Engineer: The target is a bacterial GYD domain-containing protein, with this sequence: MAKFLMMGKYSSQAIKEIGAKRTKKAEELLEELGGKLESAYALMGAYDLVLIVELPGFEDAVKASIALNKMTGISFSTSPAMEVSDFDRMMEEM

The starting design is a 66-residue minibinder: NSLTAGQRRLLTWLADSFREMAREAERLYDEAAESGADDAPETMRIAARDAGGFSSNESRVRARLA

Predicted starting complex, target first:
């Protein structure tokens, strides 16, 4: 399992369909791809939403980005992510 | 450039990750283009945008390795 950060921006269509039912469908889609939704936050800035997800690999992250965009109208910028303690350990590596 | 071995491995892994995701988005673009599916144009538009973003991020990371 790998972690990914997905930063989202709503389309005008997505704004019309905002609701809790959409979050549940996103969870189900991620589970169908072998992963899970770890966290989700609504944002009040340049982005509208952030998801932290776990997925088996990079192919699944790309599939999730496309599939979620089609389902919700939210465009995602997706990055691999790691715990900061793991990052710090690797940056201190000999 | 004075990156440690660990720092170089991390940045290489990140750059390779973005390259792999760009390649997957391109593959999904091509797959949709050949599919005949009603939603193929939408899939292709999204895949192309994602591929571009991943490639841009790969280039940014690799510049730090140079």

How does it sit on the target?

Analyst: The structures and outcomes here are all computed predictions, so real binding may differ. The binder uses two helices. The first runs from the target's F87 and M91, past P80, to F58, V62 and I66, a largely nonpolar track bordered by the charged E59 and K63. The second helix and the loop before it add packing and polar contacts around the target's S65, K70 and T78.

Engineer: That design is our reference, then. The first round is I to L at position 46, where isoleucine rests against the target's I66, N69 and K70. Should it be considered a gain-of-binding variant?

Analyst: No, the predicted effect is neutral, so the reference stays. Leucine reaches the same residues and seems a fair substitute, although the binder's L28 loses touch with target I66.

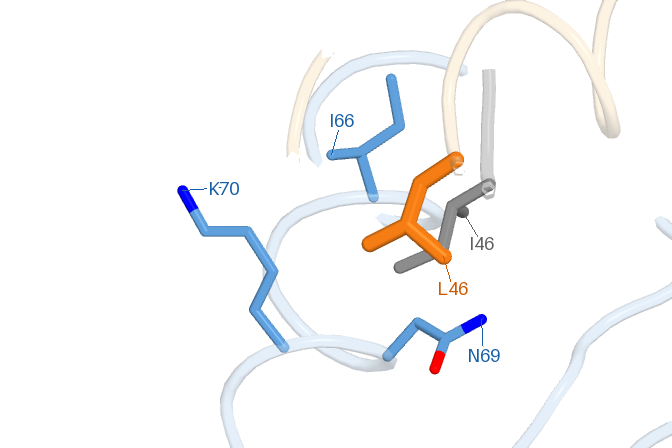
I to L at position 46, with the old side chain gray, the new one orange, and target I66, N69 and K70 blue. Here and below, any dashes link polar atoms that lie close in one sampled model; the text counts only contacts that most of the models share.

Engineer: Binder F54 lies against the target's V62 and T78. How does F to L at position 54 look for binding?

Analyst: Unremarkable, with predicted binding about the same. The smaller leucine only grazes those residues, suggesting that close packing here contributes little. Phenylalanine stays.

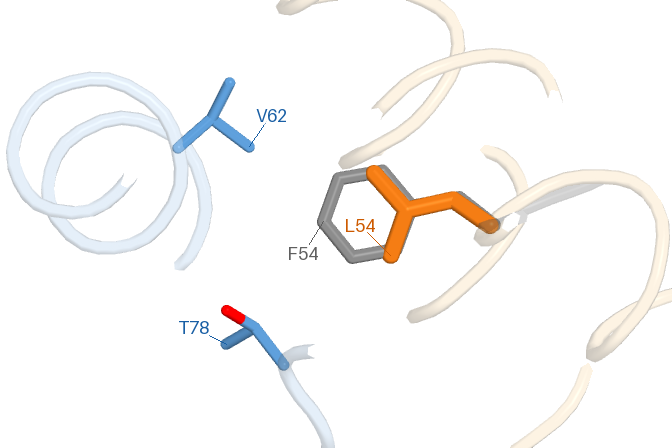
F to L at position 54, beside target V62 and T78.

Engineer: Tell me what E to T at position 20 does to affinity. The glutamate sits against the target's F58.

Analyst: Raises it, in the prediction, and this becomes the reference. Threonine keeps the F58 contact, and the binder's E24 is no longer close to the like-charged target E59. A small, uncharged side chain probably suits the aromatic ring better, and less repulsion nearby may also help.

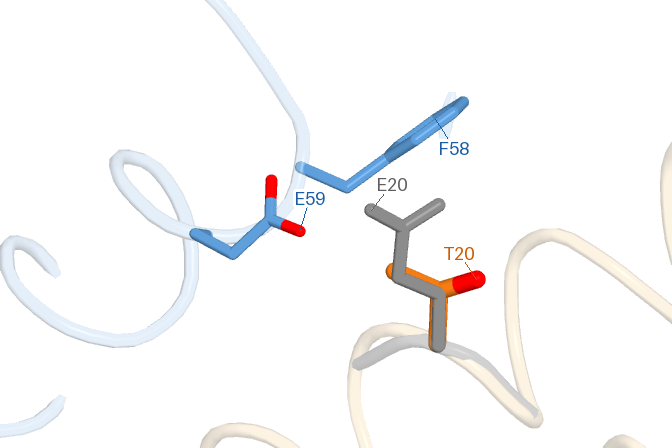
E to T at position 20, with target F58 and E59.

Engineer: Is T to S at position 4 harmful or helpful? That loop threonine has no steady contact with the target.

Analyst: Neither, apparently, as modelled. Serine finds no lasting partner either, so dropping a methyl group probably changes little. The reference keeps threonine.

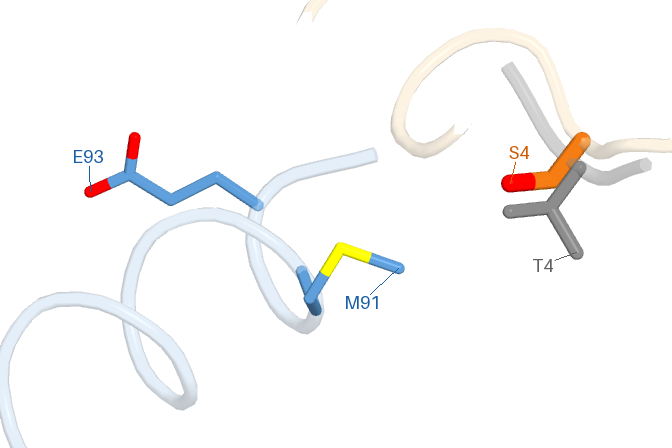
T to S at position 4, with target M91 and E93.

Engineer: In the reference, binder R49 leans on the target's S75. Does R to L at position 49 count as a gain in binding?

Analyst: No, expected binding is level, and arginine stays. Leucine makes no consistent target contact, which implies that the touch on S75 is dispensable.

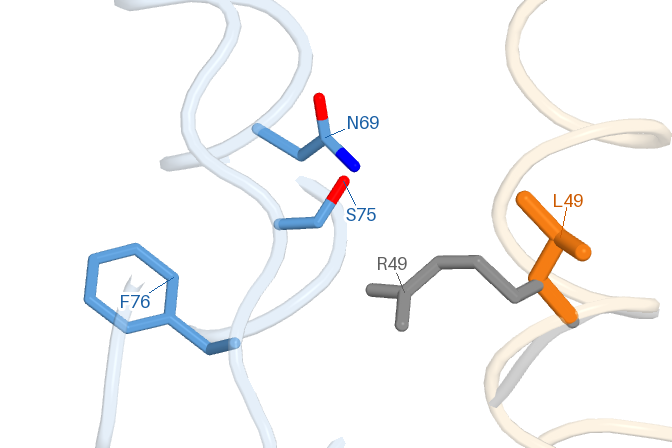
R to L at position 49, with target N69, S75 and F76.

Engineer: Binder E24 lies against the target's E59 and V62. How does E to I at position 24 look?

Analyst: Promising: predicted binding improves, and I24 joins T20 in the reference. Isoleucine keeps both contacts and adds target F58. The binder's R27 now forms a salt bridge with target E59 and is no longer near the positive K63, although binder W13 loses contact with F58, and binder M21 with P80. The likely benefit is that a hydrophobic side chain covers this nonpolar patch without the cost of stripping water from a charge, while leaving E59 to a positive partner.

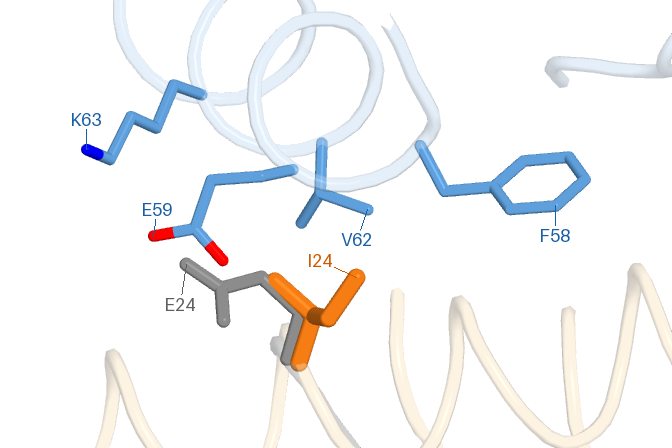
E to I at position 24, among target F58, E59, V62 and K63.

Engineer: Binder L10 currently touches the target's F87. Tell me what L to F at position 10 does to affinity.

Analyst: It raises the computed affinity, so F10 is carried forward too. The ring contacts target M82 and M90 as well as F87, and its broad face plausibly fits these methionine and aromatic side chains better. Nearby, target E93 gains a backbone-to-backbone hydrogen bond with binder G6 and a salt bridge with binder R9, while binder S17 meets target P80. Those contacts may share in the effect.

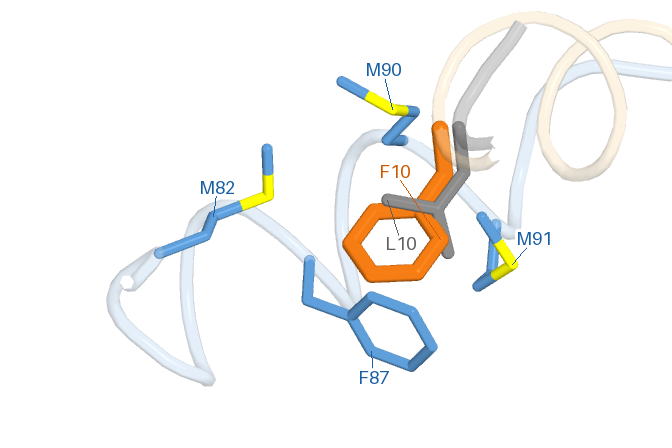
L to F at position 10, among target M82, F87, M90 and M91.

Engineer: Binder F18 covers the target's S79 and P80. Is F to Y at position 18 harmful or helpful?

Analyst: Neither, by the prediction, and phenylalanine stays. Tyrosine keeps the packing and adds a hydrogen bond to S79. That bond may merely replace one with water, giving little net benefit.

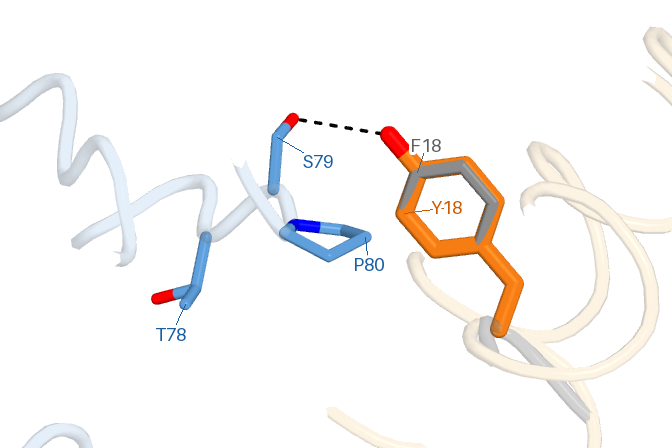
F to Y at position 18, beside target T78, S79 and P80.

Engineer: Binder R9 touches target M90 and pairs with E93. Should R to K at position 9 be considered a gain-of-binding mutation?

Analyst: No, it is modelled as neutral, so arginine remains. Lysine preserves both the packing and the salt bridge, so either long, positive side chain seems to serve.

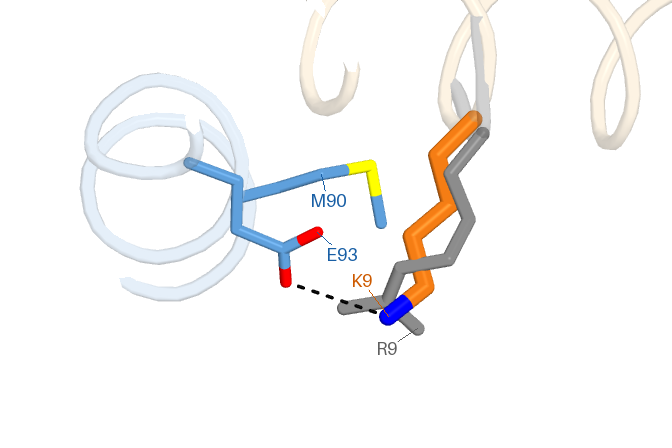
R to K at position 9, with target M90 and E93.

Engineer: Binder T4 now rests on the target's M94. How does T to M at position 4 look for binding?

Analyst: Unremarkable, with expected binding essentially unchanged. Methionine has no stable contact, and the backbone bond between binder G6 and target E93 disappears. These edge contacts appear to count for little. Threonine stays.

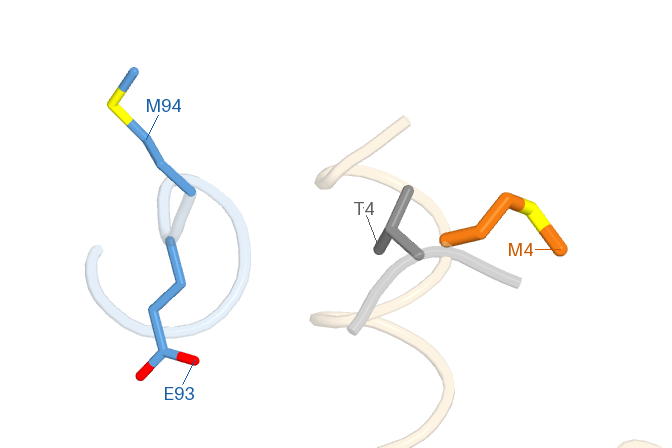
T to M at position 4, with target E93 and M94.

Engineer: This round repeats F to L at position 54 on the current reference, where the ring still meets target V62 and T78. What does it do to affinity?

Analyst: Predicted affinity stays about where it is, and the mutation is not kept. Leucine just brushes T78, while binder W13 picks up target A81. Again the ring seems optional.

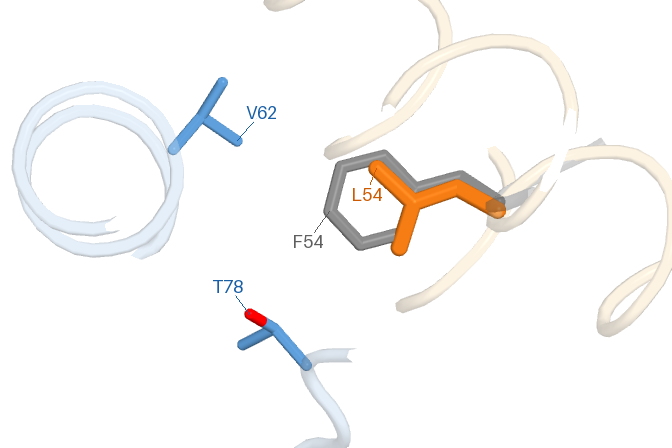
F to L at position 54, with target V62 and T78.

Engineer: Loop residue D39 of the binder lies against target K70 and forms a salt bridge with it. Is D to E at position 39 harmful or helpful?

Analyst: Apparently neither, in the prediction. Glutamate loses the packing but holds the salt bridge, and the flexible lysine probably accommodates either length. Aspartate stays.

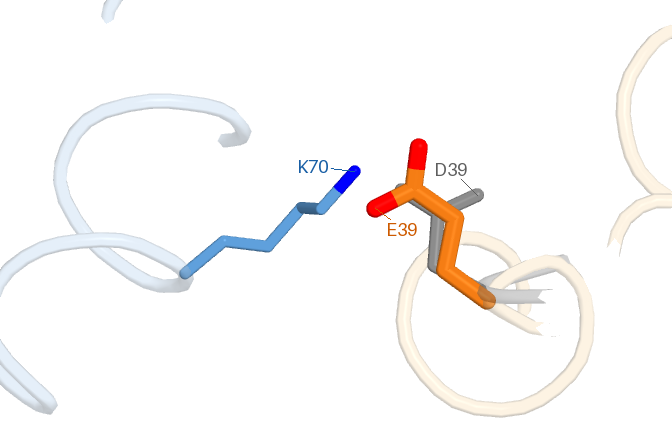
D to E at position 39, beside target K70.

Engineer: Binder A25 hardly reaches the target's V62. Is A to T at position 25 a gain-of-binding variant?

Analyst: No, computed binding is much the same, and alanine remains. Threonine makes fuller contact with V62, but binder L28 loses target I66, so one contact may be traded for another.

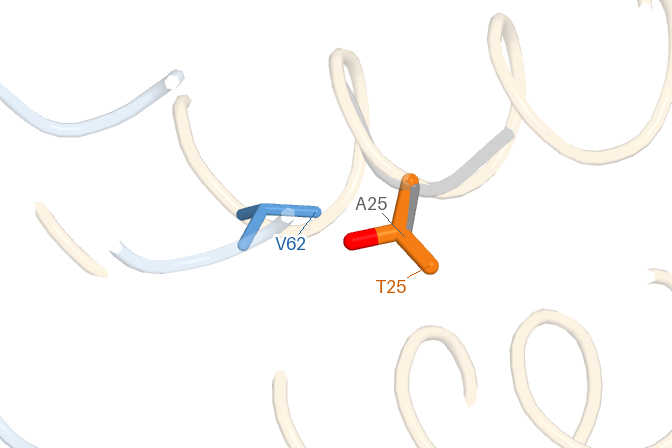
A to T at position 25, beside target V62.

Engineer: Binder W13 lies over the target's P80 and M82. How does W to M at position 13 look?

Analyst: Unremarkable: modelled binding holds, and the reference is unchanged. Methionine contacts target M90 instead, and binder S17 loses P80. The contacts don't readily explain why those losses cost so little.

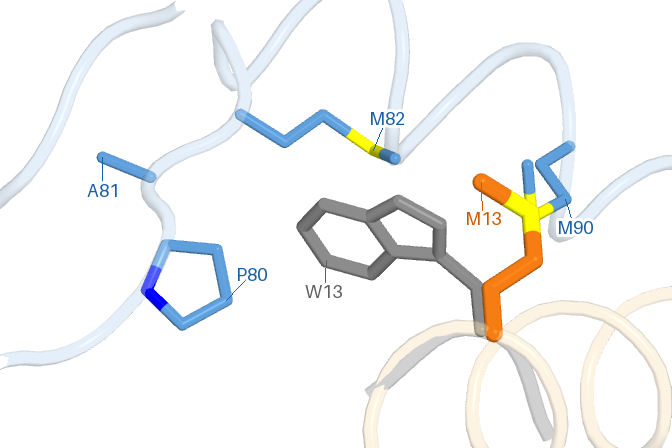
W to M at position 13, with target P80, A81, M82 and M90.

Engineer: Binder L28 touches the target's K63 and I66. Tell me what L to I at position 28 does to affinity.

Analyst: Leaves it about the same, as predicted. Isoleucine keeps I66 and gives up K63, suggesting that the lysine contact is minor. Leucine stays.

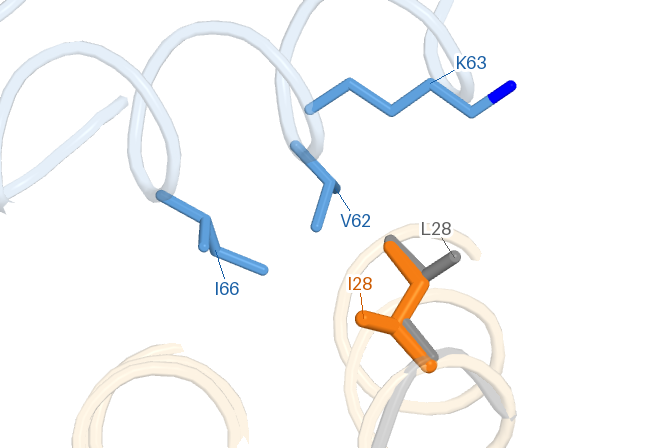
L to I at position 28, with target V62, K63 and I66.

Engineer: Binder D50 hydrogen-bonds to the target's S65. Does D to M at position 50 harm or help?

Analyst: Neither is expected, so aspartate remains. Methionine lies against S65 without that bond, and binder R49 gains a hydrogen bond to target N69. The changes may roughly cancel.

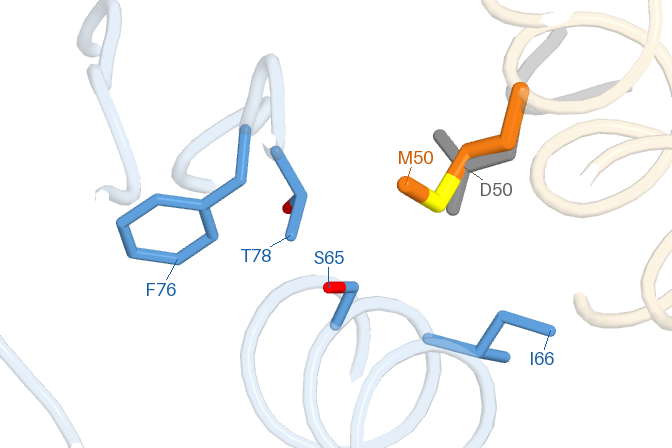
D to M at position 50, with target S65, I66, F76 and T78.

Engineer: Back to binder F54, against target V62 and T78. Should F to W at position 54 be considered a gain in binding?

Analyst: No, the prediction is neutral, and phenylalanine stays. Tryptophan keeps both contacts, adds target S65 and hydrogen-bonds to the T78 backbone. However, binder D50 loses its bond to S65, and binder L28 loses target I66. The larger ring may gain contacts at its neighbours' expense, though leucine's similar showing suggests a simply tolerant position.

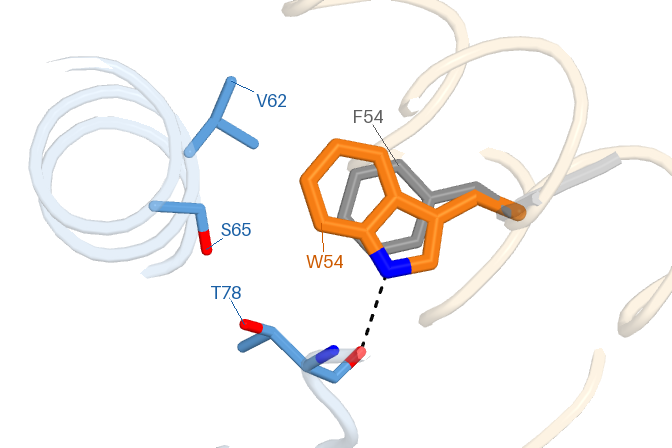
F to W at position 54, with target V62, S65 and T78.

Engineer: Binder S17 sits against the target's F58 and P80. How does S to L at position 17 look for binding?

Analyst: Poor; predicted binding deteriorates sharply, so serine stays. Leucine touches the same residues, and binder M21 gains target F4. But the binder's N-terminal end loosens: its T4 leaves target M94, its G6 loses the bond to E93, and its R9 comes off M90. Leucine is probably too bulky here and shifts the helix. Since the T4 and G6 contacts also vanish harmlessly with methionine at position 4, their loss is more likely a symptom than the cause.

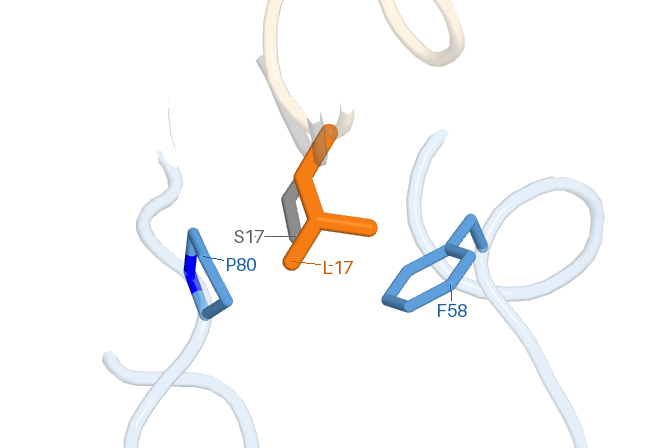
S to L at position 17, with target F58 and P80.

Engineer: Which design ranks best overall?

Analyst: The one combining E to T at position 20, E to I at position 24 and L to F at position 10. It is predicted to bind far better than the start, and its interface is modelled with confidence.

Its sequence is: NSLTAGQRRFLTWLADSFRTMARIAERLYDEAAESGADDAPETMRIAARDAGGFSSNESRVRARLA

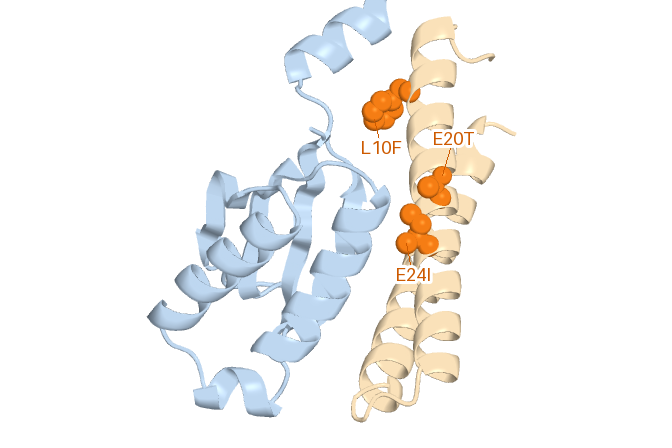
The whole final complex, with the target pale blue, the binder pale orange and the side chains that differ from the start as orange spheres.

Engineer: So what does this target want from a binder?

Analyst: The predictions favor a first helix matched to the target's nonpolar track. That means an aromatic ring at binder position 10 for target M82, F87 and M90, a small uncharged residue at 20 for F58, and a branched hydrophobic one at 24 for F58 and V62. Position 17 is best kept small. Binder L14, F18 and M21 cover target P80, though of these only F18 is varied here.

Around that core, the favored design pairs opposite charges: binder R9 with target E93, R27 with E59, and D39 with K70. Similar residues are tolerated at binder positions 9, 18, 28, 39 and 46, and larger changes at 4, 13, 49, 50 and 54, all without predicted gain. The predictions argue against glutamate at 20 or 24, near the target's F58 and E59, and most strongly against the bulk of leucine at 17.